The target is an ABM domain-containing protein from Aspergillus, or possibly one domain of it.

Target sequence: MSENLQFFTDLDPENPFTKQVQQTRGPVTLVNTFIVPQGKMDEFLRVWKDDAAFMKAQPGFLSAQLYRGVESNVIINVANWETSANLANAVLSSYFQENLKRYPEGLKICPQLLEKMAIPNLCTA

Starting design, a 92-residue minibinder: SREAERLLREMAEVAKAGPDDDDNFTRLFQLQLQLSALRRSARRGEDEEELEEAAEVIRRFLREYLQATSKEEKERIFREMAEFLREFLASR

The site is largely helical and includes the target's Thr18 to Gln22 and Ala88 to Lys101, along with Phe8 in a loop. The binder meets it mainly with its second and third helices. All structures and binding effects here are model predictions, and experiments might show otherwise. Each trial changes the running best, initially the starting design.

Problem: How should L35Y+E52L rank against the running best?

Solution: Level with it in predicted binding, so neither change is kept. Both binder positions only graze the target's Lys101. Leu52 still does and Tyr35 has no stable partner, so little seems to be at stake here.

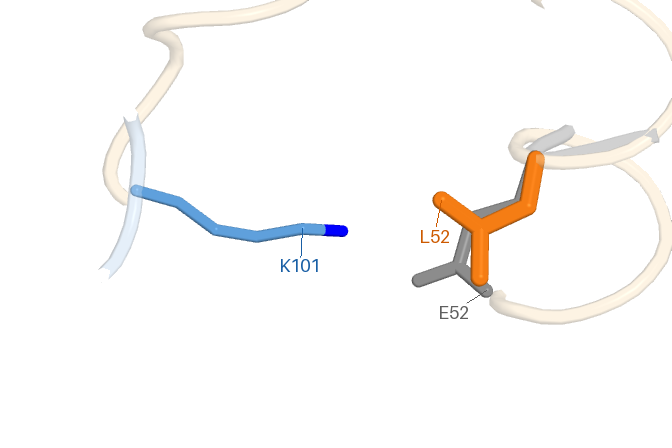
E52L beside target Lys101, with the old side chain gray, the new one orange and target residues blue. Throughout, dashed lines are the polar contacts of just the one model drawn; the text follows the consensus of the predictions, so the two can differ.

Problem: Does R6Y+F25Y+L33A gain affinity?

Solution: No, predicted affinity falls sharply. Binder Tyr6 makes no lasting contact, and Tyr25 rests on target Gln22 as phenylalanine did. Ala33 still touches target Phe8, but its lone methyl may leave a gap, and binder Phe29 loses target Val21. The set is discarded.

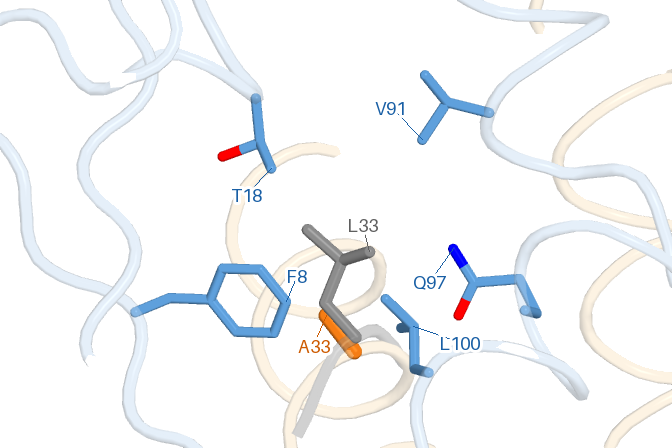
L33A with target Phe8, Thr18, Val91, Gln97 and Leu100.

Problem: Imagine a binder differing only by D22E+A37Q+E64Q. How would its affinity compare?

Solution: It is predicted to be comparable, and the running best stays. Binder Gln37, longer than alanine, adds a hydrogen bond to the target's Phe7 backbone and reaches Phe8, with no net benefit. Binder position 22 remains marginal and 64 unengaged.

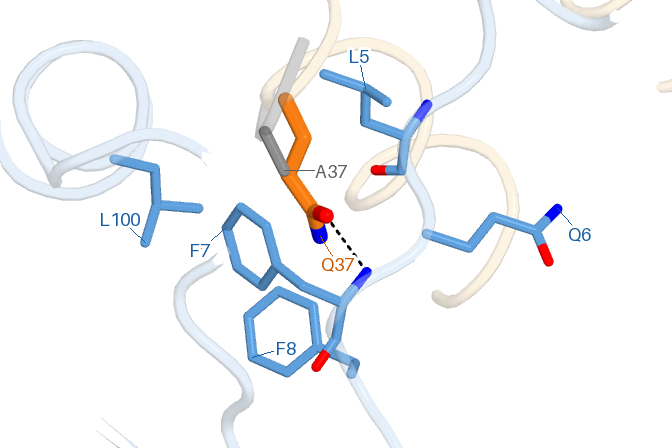
A37Q with target Leu5 to Phe8 and Leu100.

Problem: Is F29D+Q32L+R59V worth making?

Solution: Probably not; predicted binding drops steeply, and the binder cannot be placed reliably. Its Phe29 had nestled against the target's Thr18, Val21, Val91 and Leu92, a mostly greasy patch that should suit charged aspartate poorly. The other changes remove the groups that bonded to target Gln97 and Glu98, so the cause may be shared.

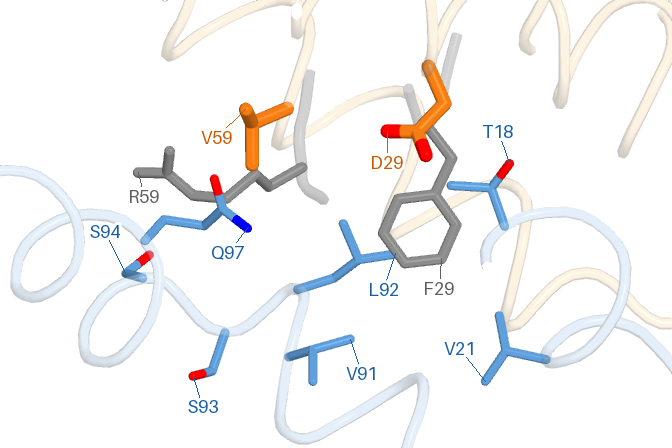
F29D and R59V with target residues including Val21, Val91, Leu92 and Gln97.

Problem: Is D20E+L51F+Y65F a tighter or looser binder?

Solution: Neither, by prediction, and it is set aside. None of these binder positions holds a contact with the target before or after, which plausibly explains the tie.

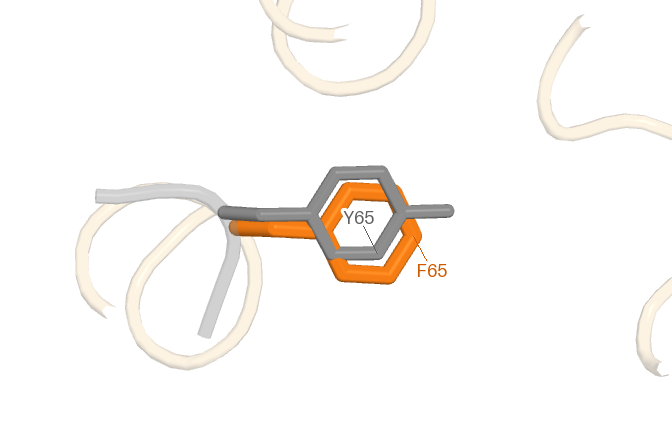
Y65F, with no target residue near enough to draw.

Problem: What does T26S+A37Q do to binding strength?

Solution: Predicted strength increases, making this the running best. Binder Thr26 hydrogen-bonded to target Gln22; the smaller Ser26 instead bonds to Thr18 and the Lys19 backbone. Binder Gln37 pairs backbones with target Leu5, and its neighbors Leu38 and Arg39 engage the target's N-terminus. A37Q brought no gain in an earlier set, which hints at serine, though neither change is tested alone.

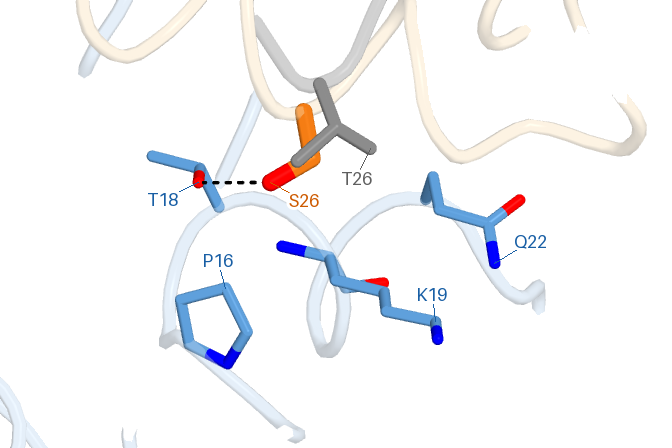
T26S with target Pro16, Thr18, Lys19 and Gln22.

Problem: Where should R39K+R59F rank against the running best?

Solution: Below it in predicted binding, so it is dropped. Binder Lys39 keeps arginine's salt bridge to target Glu105 but loses the hydrogen bonds to Ser2 and Glu3. Binder Phe59 still lies against target Leu92 and Ser94, but its ring cannot hydrogen-bond to them as arginine did. Either loss could matter.

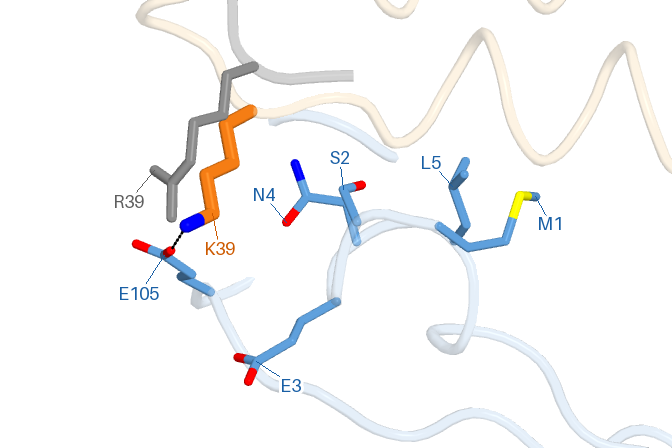
R39K with target Met1 to Leu5 and Glu105.

Problem: Does D22E+R44G+Y65F improve affinity?

Solution: No, predicted affinity is about unchanged, and the running best stands. Binder Glu22 makes a backbone hydrogen bond with target Gln22, which Phe65 brushes, while Gly44 stays out of contact. Backbone bonds to the target's N-terminus disappear, perhaps offsetting any gain.

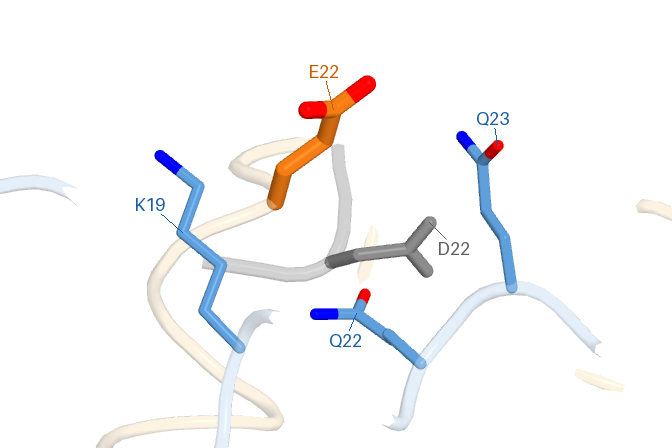
D22E with target Lys19, Gln22 and Gln23.

Problem: Suppose the binder carries S26T+Q32I+L33Y. How would its affinity compare?

Solution: It is predicted to be much lower, and the set is rejected. Binder Thr26 gives up serine's bonds to target Thr18 and Lys19, returning to Gln22. Binder Ile32 loses a faint contact with target Gln97. Tyr33 bonds to that glutamine and still meets target Phe8, but may be too bulky here.

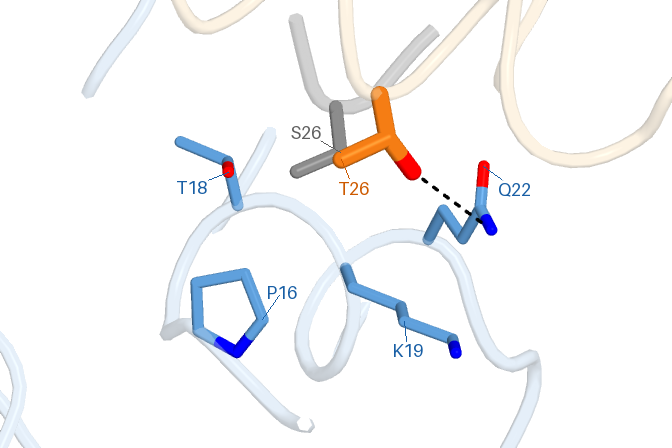
S26T with target Pro16, Thr18, Lys19 and Gln22.

Problem: Would E3Y+S26N+Q37F be worthwhile?

Solution: Probably not; a large fall in binding is predicted. Binder Asn26 retains most of serine's bonds, and Tyr3 only skims target Leu5. Binder Phe37 reaches target Leu100 and Ile109 but loses the backbone pairing with Leu5, and its neighbors' N-terminal contacts go too. The extra hydrophobic packing apparently cannot compensate.

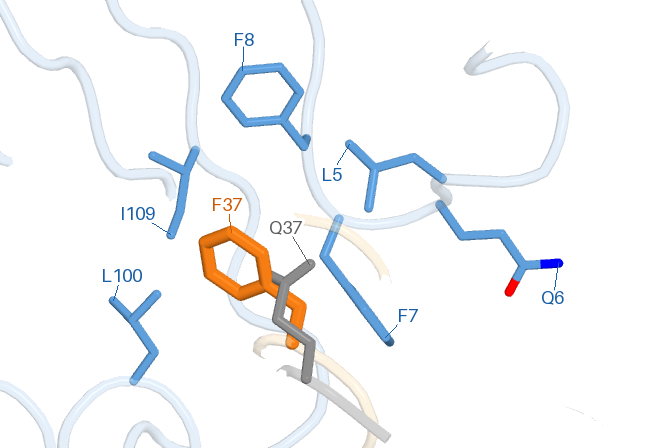
Q37F with target Leu5 to Phe8, Leu100 and Ile109.

Problem: Does L38E+R59Y bind more tightly or more loosely?

Solution: More loosely, by prediction, so it is not kept. Binder Leu38 touched target Glu3, whereas Glu38 does not, possibly because like charges repel. Binder Tyr59 bonds to target Glu98 but forfeits arginine's hydrogen bonds to Ser94 and the Leu92 backbone.

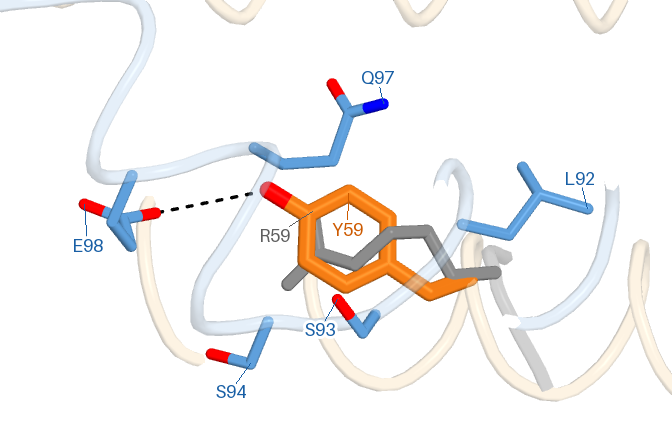
R59Y with target Leu92 to Ser94, Gln97 and Glu98.

Problem: How does F29I+E56V+R63F affect binding strength?

Solution: Predicted strength decreases greatly, leaving no trustworthy binding arrangement. Isoleucine is hydrophobic but may not fill the space of the binder's Phe29 ring. Binder Phe63 cannot reproduce arginine's bond to the target's Leu92 backbone, while Glu56 had only brushed target Ser94. No single change can be blamed.

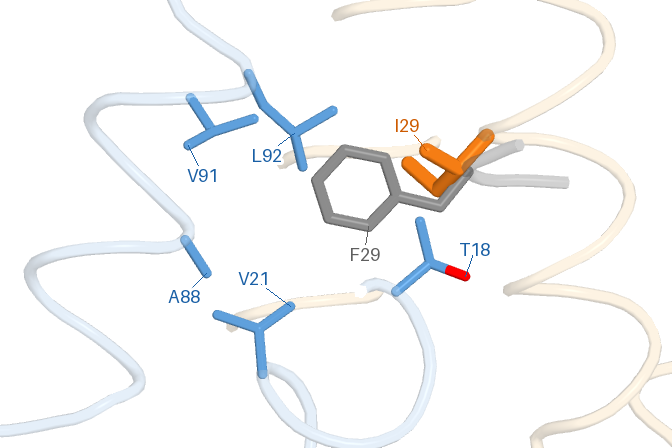
F29I with target Thr18, Val21, Ala88, Val91 and Leu92.

Problem: How should L33M+D47E+Y65F be ranked?

Solution: Above the running best in predicted binding, and it takes that place. Binder Met33 meets target Phe8 as leucine did, and its flexible chain may fit better. Binder Phe65 now leans on target Gln22 and Gln37 gains target Leu100, while Glu47 stays unengaged. Two earlier sets with Y65F were neutral, which points tentatively to methionine.

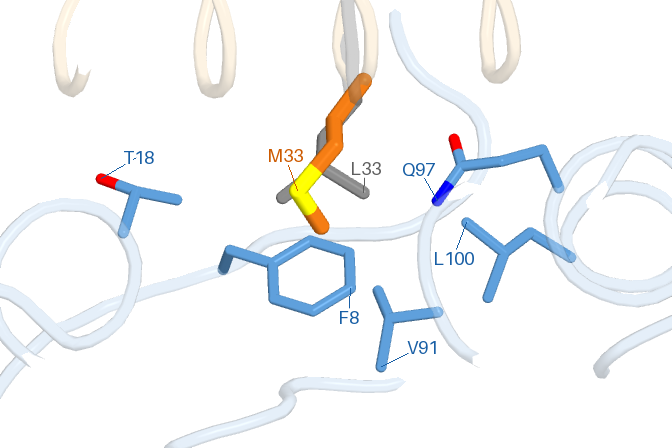
L33M with target Phe8, Thr18, Val91, Gln97 and Leu100.

Problem: Does S26T+Q37A raise affinity?

Solution: No, it reduces predicted affinity, so Ser26 and Gln37 stay. Binder Thr26 again trades bonds with target Thr18 and Lys19 for Gln22, and binder Asp23 loses its salt bridge to Lys19. Binder Ala37 touches only target Phe7. The reversal supports the pair's value without separating its members.

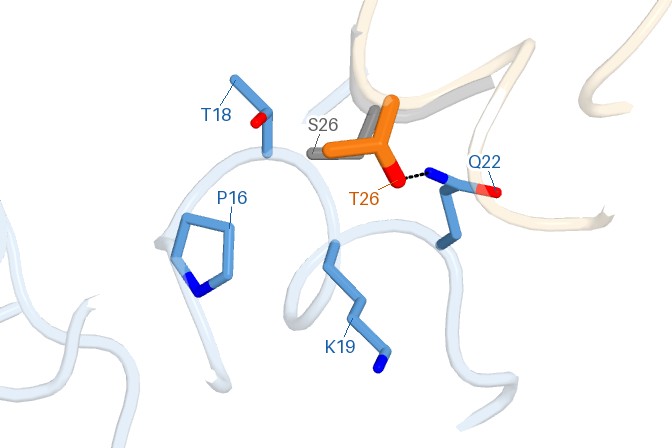
S26T with target Pro16, Thr18, Lys19 and Gln22.

Problem: Picture a version with D22E+R60E+R86E. How would its affinity compare?

Solution: Roughly equal, by prediction, so nothing is adopted. Binder residue 22 keeps its backbone bond to target Gln22. The two charge reversals lie outside the contact area, probably why they are tolerated.

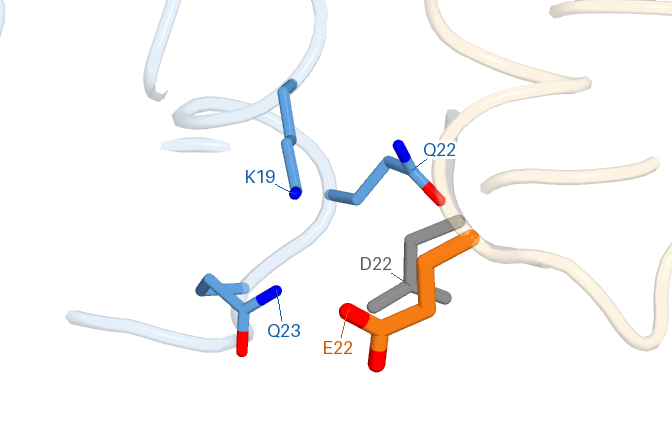
D22E with target Lys19, Gln22 and Gln23.

Problem: Is M11A+D22E+R44G worth it?

Solution: Probably, yes. A gain in binding is predicted, and this becomes the running best. Binder positions 11 and 44 have no stable target contact, and Glu22 now only skims target Lys19 and Gln22. Binder Arg39 and Glu52 gain target Lys101 and Glu98 respectively, while Gln37 loses Leu5 and Phe8. These contacts do not explain the gain.

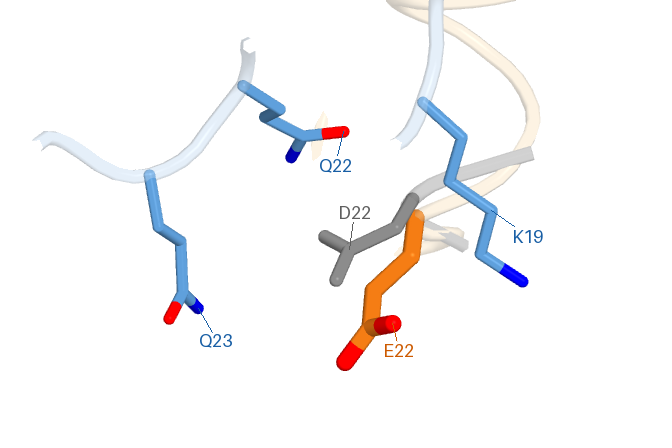
D22E with target Lys19, Gln22 and Gln23.

Problem: Is S26I+M33L+E56Q tighter or looser?

Solution: Much looser, by prediction, and it is discarded. Binder Ile26 has no hydroxyl and loses the bonds to target Thr18 and Lys19. Binder Leu33 still meets target Phe8, but Phe29 slips off target Val21 and Val91. Binder Gln56 turns a like-charge encounter with target Glu98 into a hydrogen bond, apparently too little to compensate.

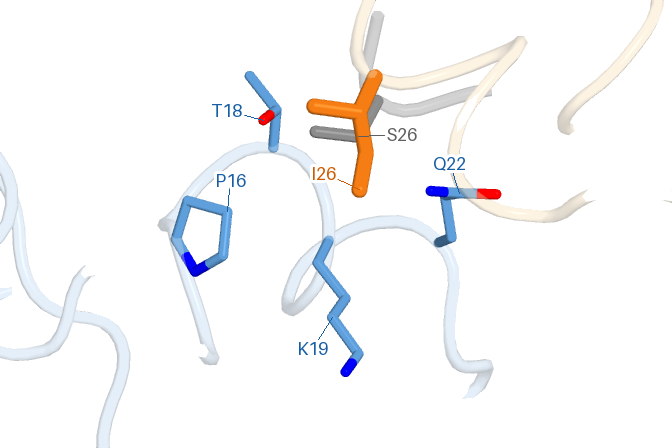
S26I with target Pro16, Thr18, Lys19 and Gln22.

The best design overall carries M11A+D22E+T26S+L33M+A37Q+R44G+D47E+Y65F. It is predicted to bind far better than the start, with a confidently modelled interface.

Final sequence: SREAERLLREAAEVAKAGPDDEDNFSRLFQLQMQLSQLRRSARGGEEEEELEEAAEVIRRFLREFLQATSKEEKERIFREMAEFLREFLASR

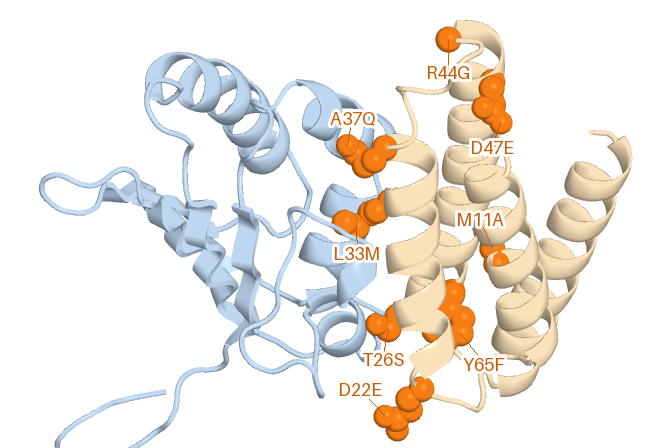
The final complex, target pale blue and binder pale orange, with side chains that differ from the start as orange spheres.

The predictions favor a hydrophobic center edged by hydrogen bonds, though every trial combines changes, so individual preferences are inferred. On the binder, they favor phenylalanine at 29 against the target's Val21, Val91 and Leu92, with Leu62 and Leu66 packing nearby. Position 26 suits a small serine that bonds to target Thr18 and Lys19, and 33 suits flexible methionine against target Phe8. Arginines at 59 and 63 both pack on target Leu92 and donate hydrogen bonds, to Ser94 and the Leu92 backbone respectively. Binder Asp23 and Glu52 add salt bridges to target Lys19 and Lys101. Gln37 accompanies a gain, although its contacts do not persist in the final model.

The predictions disfavor designs with larger side chains at 26, aspartate or isoleucine at 29, alanine or tyrosine at 33, phenylalanine at 37, or uncharged replacements for Arg59 or Arg63.